# Fitting a nanobody to the helices of a MarR regulator

A surface that mixes greasy and polar side chains poses an awkward problem: a binder must cover the former without stripping the latter of water and leaving them unpartnered. The target here, a MarR family winged helix-turn-helix transcriptional regulator from Akkermansia muciniphila, offered such a surface, with aromatic and aliphatic residues lying among charged ones. All structures and binding outcomes below came from calculation, not experiment.

Target sequence: MSKESVNIHVNNYCQLRDKQYAVYTEYARKHGLTTKELFILDIIYFAQDGCTQAGICERLSATKQTVSAAIKKFWKLGYLSFEESKTDRRIRLIRFTAAGKEYVERIIPLPRRRKTTPWRN

Starting nanobody: QVQLVETGGGLVQAGGSLRLSCVASGGISSILRVGWFRQAPGKERDFVAGIVVLTRLTYYQDSVKGRFTISRDNAKNTVYLQMNSLKPEDTAVYYCKAYLLRPDPGSDDYSVWGRGTLVTVSS

Predicted starting complex, target first:
Amino acid sequence: MSKESVNIHVNNYCQLRDKQYAVYTEYARKHGLTTKELFILDIIYFAQDGCTQAGICERLSATKQTVSAAIKKFWKLGYLSFEESKTDRRIRLIRFTAAGKEYVERIIPLPRRRKTTPWRN
Amino acid sequence: QVQLVETGGGLVQAGGSLRLSCVASGGISSILRVGWFRQAPGKERDFVAGIVVLTRLTYYQDSVKGRFTISRDNAKNTVYLQMNSLKPEDTAVYYCKAYLLRPDPGSDDYSVWGRGTLVTVSS
Repeated sequence: MSKESVNIHVNNYCQLRDKQYAVYTEYARKHGLTTKELFILDIIYFAQDGCTQAGICERLSATKQTVSAAIKKFWKLGYLSFEESKTDRRIRLIRFTAAGKEYVERIIPLPRRRKTTPWRN
Repeated sequence: QVQLVETGGGLVQAGGSLRLSCVASGGISSILRVGWFRQAPGKERDFVAGIVVLTRLTYYQDSVKGRFTISRDNAKNTVYLQMNSLKPEDTAVYYCKAYLLRPDPGSDDYSVWGRGTLVTVSS
């Protein structure tokens, strides 16, 4: 396998990923969001037992500042609430409020969902 | 338009393994999530496993945790379901489903199904 052939394969992978990111960014922009904000909403929505800010940072390889700013934004809009973890009261879990769920469901393209499971037929 | 094709189904004895593939084509850049579902005879189509494309978060039905692994090969636009320690209760038609960014504001269809692949686990 030549060096040129290997470089073509790596370049094609990078181009596809860039295309996917660009599509997501344009979609997020149409809804007044950054791409990171869109993914933060997605992570919170699919976290059945709640999630932590640190967990969001890790999953997205995003800075604490970026994630914190997004969480503060959505909290001010009334979309997020915080609660203590049942296993460690020093840990705060992020969840959607009822208003937050309605907001994110208009943005995240989901089929109809069951009350307890976001993955639906 | 996005199209999904499942392959890798077949007949296997209990305790065996199969690897299912879901190959996506068309406007694949708009796929947010891919899920595997299964439908046993006389039952509703049930969730098995899912993966979020760009974050790679995975989710599993409790009955398959530790036995099944969902993964994605970005270069091939293929999502895999590795099924180990198969039981007769895993017998079903397995479907993949792609959840899409909404392409048309007037459309209600945010997802696409594959046609399914039959998995039969014999004792």

Residues are numbered sequentially along each chain, not by an antibody scheme. Each design was made from, and compared with, the best one so far, called the template.

## CDR1 and its neighbors along the Tyr24 helix

Leu32→Pro/Leu101→Ile gave a poorer predicted binder, and the starting nanobody remained the template. Both leucines had rested against the target's Tyr24 and Pro109, with Leu101 of CDR3 also reaching Val23 and Tyr27. The new design could not be placed reliably on the target. Proline restricts the backbone and isoleucine branches close to it, so either might have disturbed the fit.

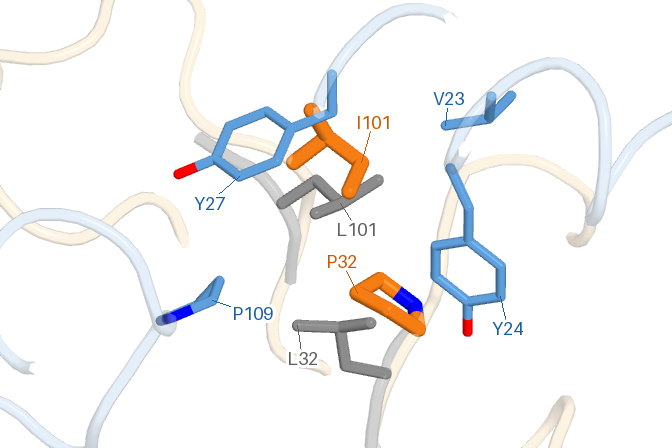
Leu32→Pro/Leu101→Ile beside the target's Val23, Tyr24, Tyr27 and Pro109, with old side chains gray, new ones orange and target residues blue. Here and below, any dashes link polar atoms that lie close in one sampled model; the discussion ignores those that don't recur across predictions.

Val53→Leu, in CDR2, was predicted to be harmless but no improvement, and was not kept. Valine had grazed the target's Gln20 and Tyr24, and leucine grazed only Gln20. Elsewhere, framework Ala75 picked up the target's His9.

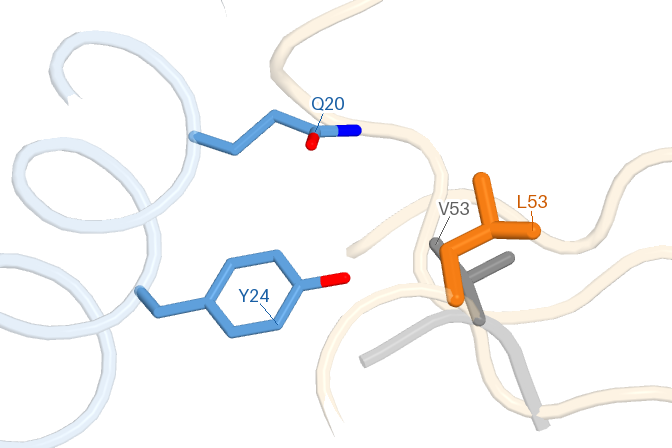
Val53→Leu near the target's Gln20 and Tyr24.

Ser29→Leu/Leu54→Met was favored by the calculation and became the template. In CDR1, serine had touched only the target's Gln20, whereas leucine also covered Lys19 and Val23. In CDR2, methionine kept the old contacts with the target's Tyr24 and Phe39 and added Gln20 and Tyr21. Broader nonpolar coverage plausibly outweighed the binder's Ile28 leaving the target's Leu16, though neither substitution could be credited alone.

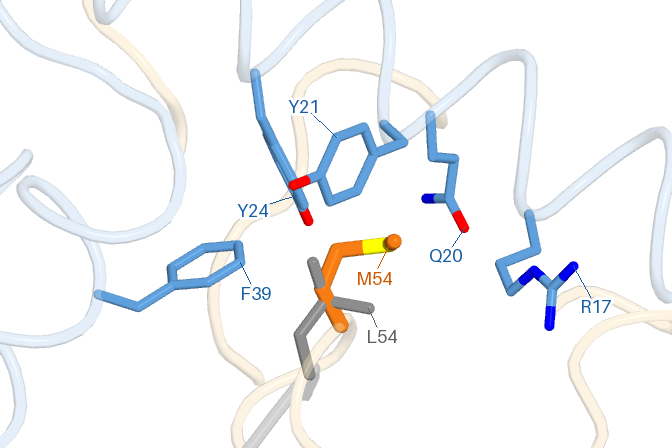
Leu54→Met among the target's Gln20, Tyr21, Tyr24 and Phe39.

Val34→Ile, in CDR1, made no appreciable difference to the prediction and was dropped. Both side chains merely brushed the target's Trp119, so the extra carbon apparently had little to cover.

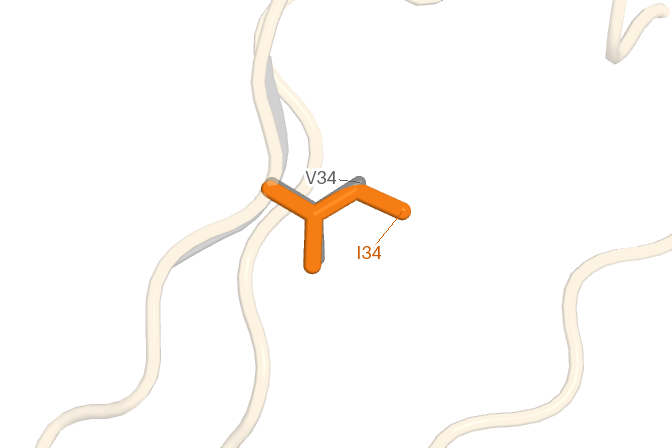
Val34→Ile, with no target residue close enough to be drawn.

Arg33→Trp/Leu101→Gln was strongly disfavored by the calculation. The binder's Arg33 had formed a salt bridge with the target's Asp42, hydrogen-bonded to the Pro109 backbone and lain against Phe46 and Trp119. Leu101 had covered the target's Tyr24 and Tyr27. No dependable pose emerged afterward. Exchanging a charge for a bulky ring, or putting a polar amide against aromatics, could each have been responsible.

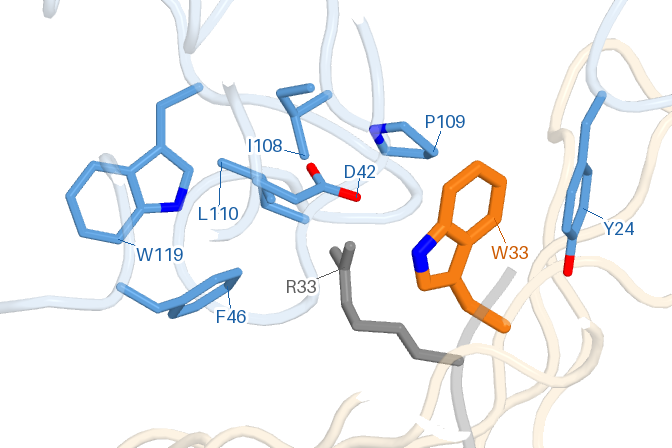
Arg33→Trp with the target's Asp42, Phe46, Pro109 and Trp119.

## CDR2 near Asp42, and the surrounding loops

Thr55→Asp was predicted to be harmful. This CDR2 threonine had nestled against the target's Phe39 and Leu60, which aspartate scarcely reached. The binder's Leu29 also lost the target's Val23, and its Arg102 lost hydrogen bonds to the target backbone at Glu105 and Arg106. A carboxylate is costly to desolvate and probably suited this oily patch, near the target's acidic Asp42, poorly.

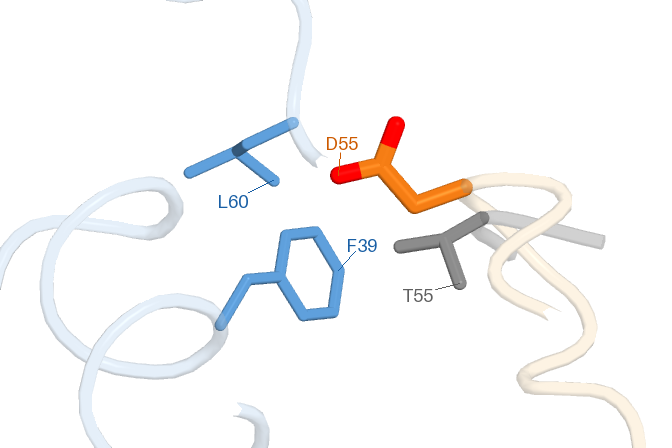
Thr55→Asp beside the target's Phe39 and Leu60.

Ile31→Leu/Gly106→Val left predicted binding about level, and the template stood. Binder residue 31 hydrogen-bonded to the target's Tyr24 through its backbone, which leucine did equally. Residue 106, in CDR3, had no lasting contact in either form. The binder's Leu29 slipped off the target's Gln20 at no evident cost.

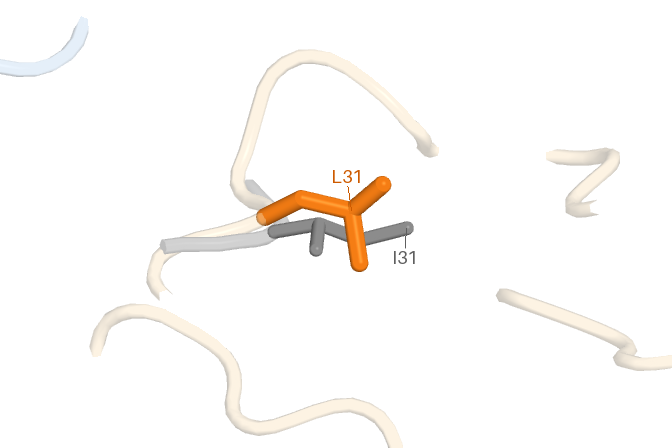
Ile31→Leu, with no target residue near enough to appear.

Val52→Ser produced a far better predicted binder, which became the template. Valine, in CDR2, had hardly touched the target's Asp42, but serine hydrogen-bonded to it. The binder's Thr55 now bonded to Asp42 as well, met the target's Ile43 and made a backbone hydrogen bond to its Arg59. A carboxylate in an interface needs donors to replace water, and supplying them probably outweighed the contacts lost between the binder's Leu29 and Phe37 and the target's Val23 and Arg120, respectively.

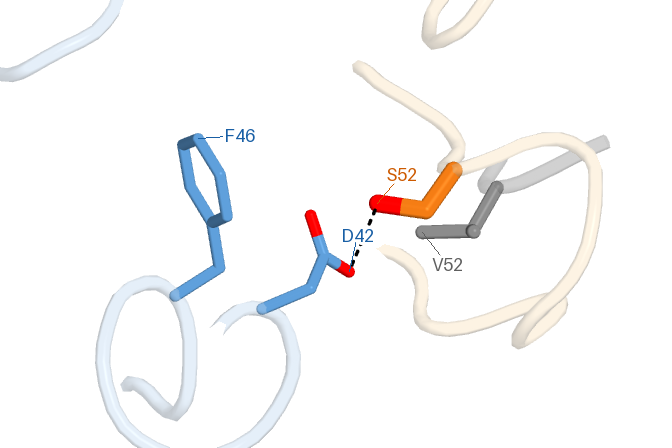
Val52→Ser with the target's Asp42 and Phe46.

Thr55→Val was disfavored by the calculation. Valine is nearly threonine's shape and still lay against the target's Phe39 and Ile43, adding Leu60, but the hydrogen bonds to Asp42 and Arg59 disappeared. New polar contacts from the binder's Arg56 and Asp104 did not compensate. Together with the aspartate result, this suggested that the position needed both threonine's methyl for packing and its neutral hydroxyl for donating a bond.

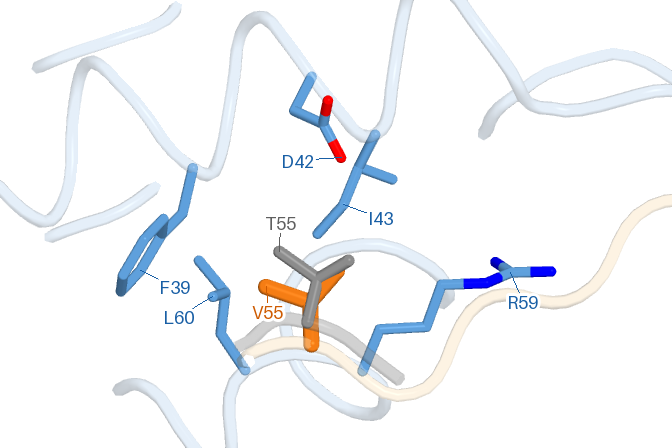
Thr55→Val among the target's Phe39, Asp42, Ile43, Arg59 and Leu60.

Leu100→Met, in CDR3, was predicted to be neutral and was set aside. Either residue only skimmed the target's Pro109, and the binder's Leu29 regained the target's Val23 without noticeable benefit.

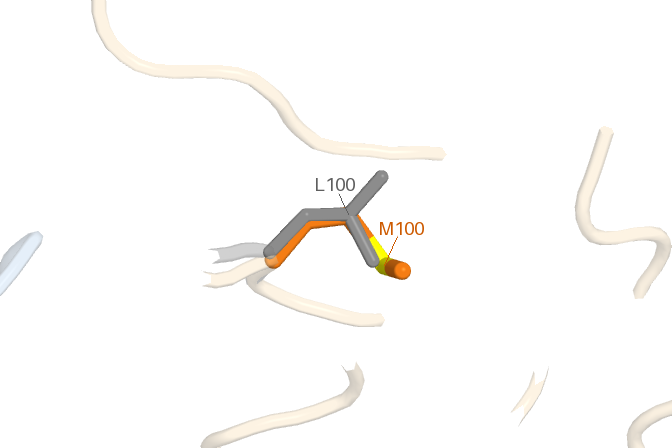
Leu100→Met, with no target residue within drawing distance.

Val53→Leu, tried again on the current template, was predicted to be helpful and was carried forward. Valine had lightly touched the target's Gln20 and Tyr24, and leucine lightly touched Tyr24 alone, so the contacts did not explain the gain. The same substitution had been neutral before positions 29, 52 and 54 changed, a reminder that an effect can depend on its background.

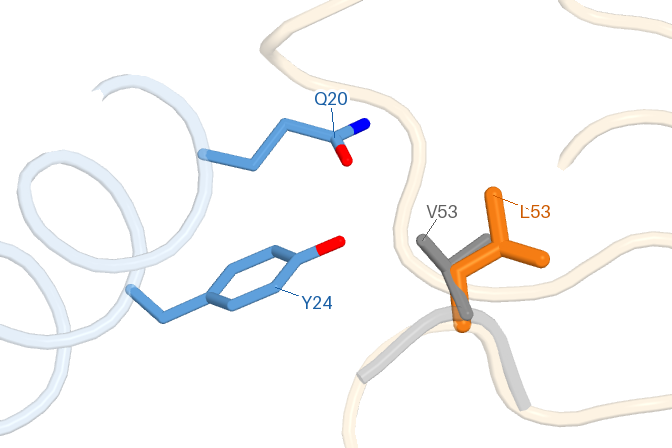
Val53→Leu on the later template, near the target's Gln20 and Tyr24.

## The surfaces around Phe46 and Pro109

Tyr59→Trp/Leu101→Phe made a much poorer predicted binder. Tryptophan, in CDR2, kept tyrosine's contacts with the target's Phe46 and Gln48 and added Trp119. Phenylalanine extended leucine's contact with the target's Tyr27 to Val23 and Tyr24, while the binder's Arg102 lost the target's Pro109. These mostly added contacts did not explain the decline. One or both larger rings may have strained the fit.

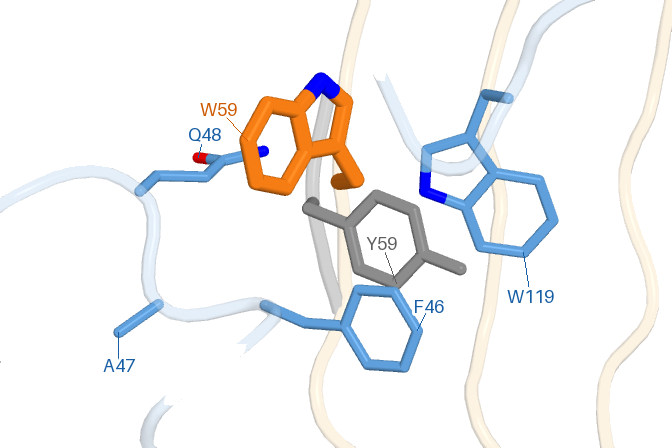
Tyr59→Trp beside the target's Phe46, Ala47, Gln48 and Trp119.

Leu32→Pro/Tyr99→Arg was predicted to be very harmful. Proline gave up leucine's hold on the target's Pro109 and only grazed Tyr24. In CDR3, arginine traded tyrosine's contact with the target's Pro111 for Pro109 and Leu110, bonding to the latter's backbone. The binder's Arg102 also lost the target's Glu105 and Pro109. Both designs containing Pro32 had fared badly, which cast suspicion on it, but it was never tested alone.

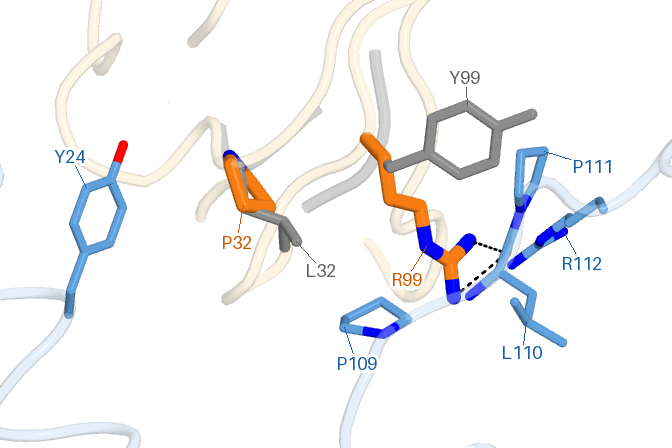
Leu32→Pro/Tyr99→Arg near the target's Tyr24, Pro109, Leu110 and Pro111.

Arg56→Gly/Leu57→Ile, both in CDR2, yielded a better predicted binder and a new template. Glycine preserved the backbone hydrogen bond to the target's Arg59. Isoleucine retained leucine's contacts with the target's Ile43, Phe46 and Arg59 and added Ala47. The binder's Thr55 lost its bond to Arg59, and its Arg102 left the target's Pro109. Snugger packing, a more pliable turn or removal of a positive charge near Arg59 could each have contributed.

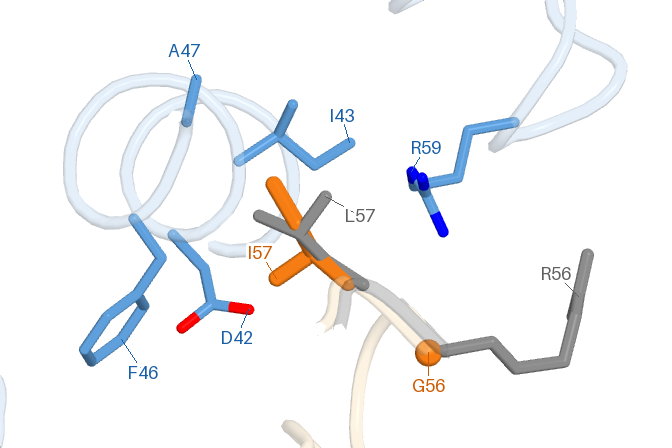
Arg56→Gly/Leu57→Ile by the target's Ile43, Phe46, Ala47 and Arg59.

Leu32→Phe was neither favored nor disfavored by the calculation, so leucine stayed. The ring kept the target's Pro109 and added Ile108, and framework residues gained contacts with the target's Arg120 and Asn121, while the binder's Leu29 lost the target's Gln20. There seemed to be room here, but little reward for filling it.

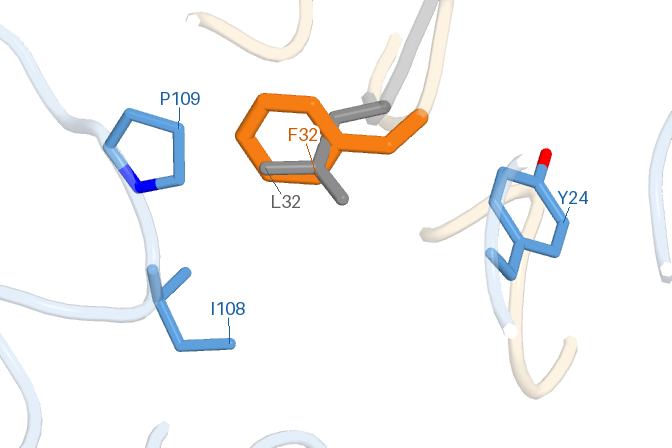
Leu32→Phe with the target's Tyr24, Ile108 and Pro109.

Leu53→Val/Ile57→Leu, which restored two original residues, was predicted to be harmful. Valine faintly touched the target's Gln20 as well as Tyr24, and Leu57 no longer reached the target's Ala47. This fitted a benefit from Ile57, but losing Leu53, helpful by itself earlier, might alone have accounted for the decline.

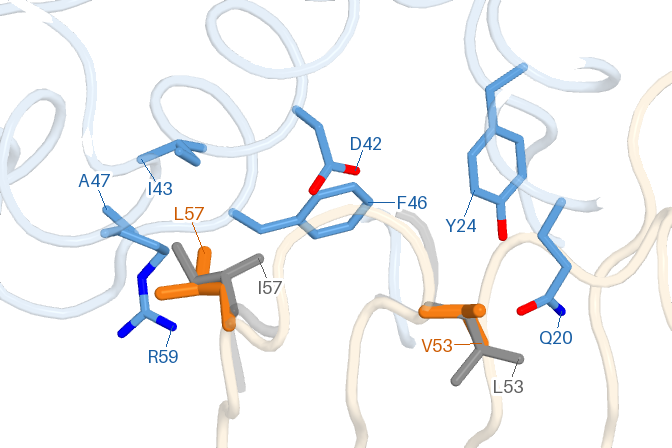
Leu53→Val/Ile57→Leu with the target's Gln20, Tyr24, Ile43, Phe46 and Ala47.

## The CDR1 flank and the CDR2 turn

Leu29→Asn/Gly56→Pro was a poorer predicted binder. Asparagine kept leucine's contacts with the target's Lys19 and Gln20 and hydrogen-bonded to Arg17. Proline, which has no backbone NH, lost glycine's bond to the target's Arg59 and only skirted it, Tyr13 and Cys14. The binder's Ile28 and Asn74 also met the target's Arg17, and its Ala75 left Tyr13. The nanobody appeared to have shifted, perhaps because the turn had stiffened, though asparagine could also have played a part.

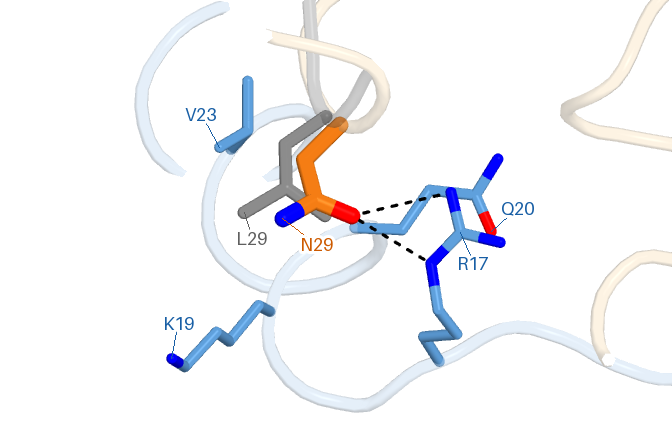
Leu29→Asn near the target's Arg17, Lys19, Gln20 and Val23, with the old binder laid onto the new pose.

Leu32→Glu was predicted to be harmless, without displacing the template. Glutamate still lay against the target's Pro109 but brought a like charge near Asp42. New hydrogen bonds from the binder's Arg102, Pro103 and Asp109 to the target's Ile107, Lys30 and Leu110, respectively, may have offset any repulsion.

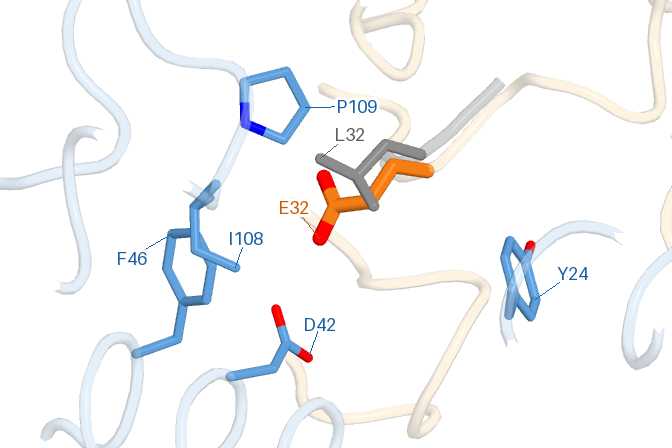
Leu32→Glu among the target's Tyr24, Asp42, Phe46, Ile108 and Pro109.

## The interface as a whole

The best design carried Ser29→Leu/Val52→Ser/Val53→Leu/Leu54→Met/Arg56→Gly/Leu57→Ile. It was a far better predicted binder than the starting nanobody, with a confidently modelled interface.

Final sequence: QVQLVETGGGLVQAGGSLRLSCVASGGILSILRVGWFRQAPGKERDFVAGISLMTGITYYQDSVKGRFTISRDNAKNTVYLQMNSLKPEDTAVYYCKAYLLRPDPGSDDYSVWGRGTLVTVSS

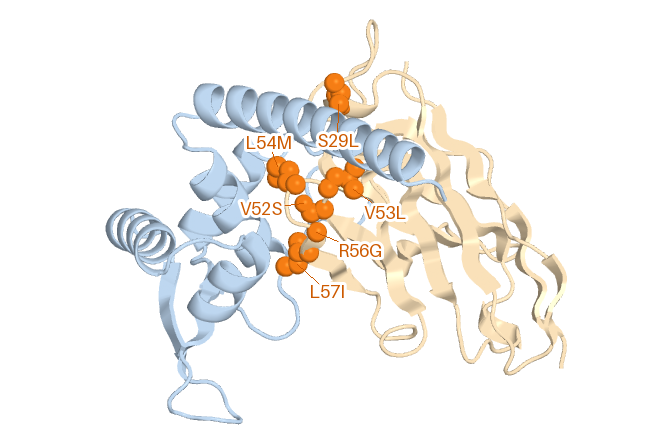
The final complex, with the target pale blue, the binder pale orange and side chains that differ from the start as orange spheres.

The predictions favored an interface centered on CDR2, with small hydroxyl side chains at binder positions 52 and 55 donating hydrogen bonds to the target's Asp42. Around them, the favored design placed nonpolar residues: Met54 against the target's Tyr24, Leu38 and Phe39, and Ile57 against Ile43, Phe46 and Ala47. Gly56 bonded to the target's Arg59 through its backbone, Leu29 covered the target's Lys19 and Gln20, and Leu53 helped for reasons that remained unclear.

The calculations also favored keeping the binder's Arg33 and Tyr59 against the target's Phe46, Leu101 against its tyrosines 24 and 27, and Tyr99 unchanged, although these were only ever altered in pairs of substitutions. Positions 31, 34, 100 and 106 tolerated the changes tried, and position 32 accepted phenylalanine or glutamate. The predictions argued against aspartate or valine at 55 and, less certainly, against proline at 32 or 56 and larger rings at 59 and 101 together. Above all, they favored giving the target's Asp42 well-placed donors over simply touching more surface.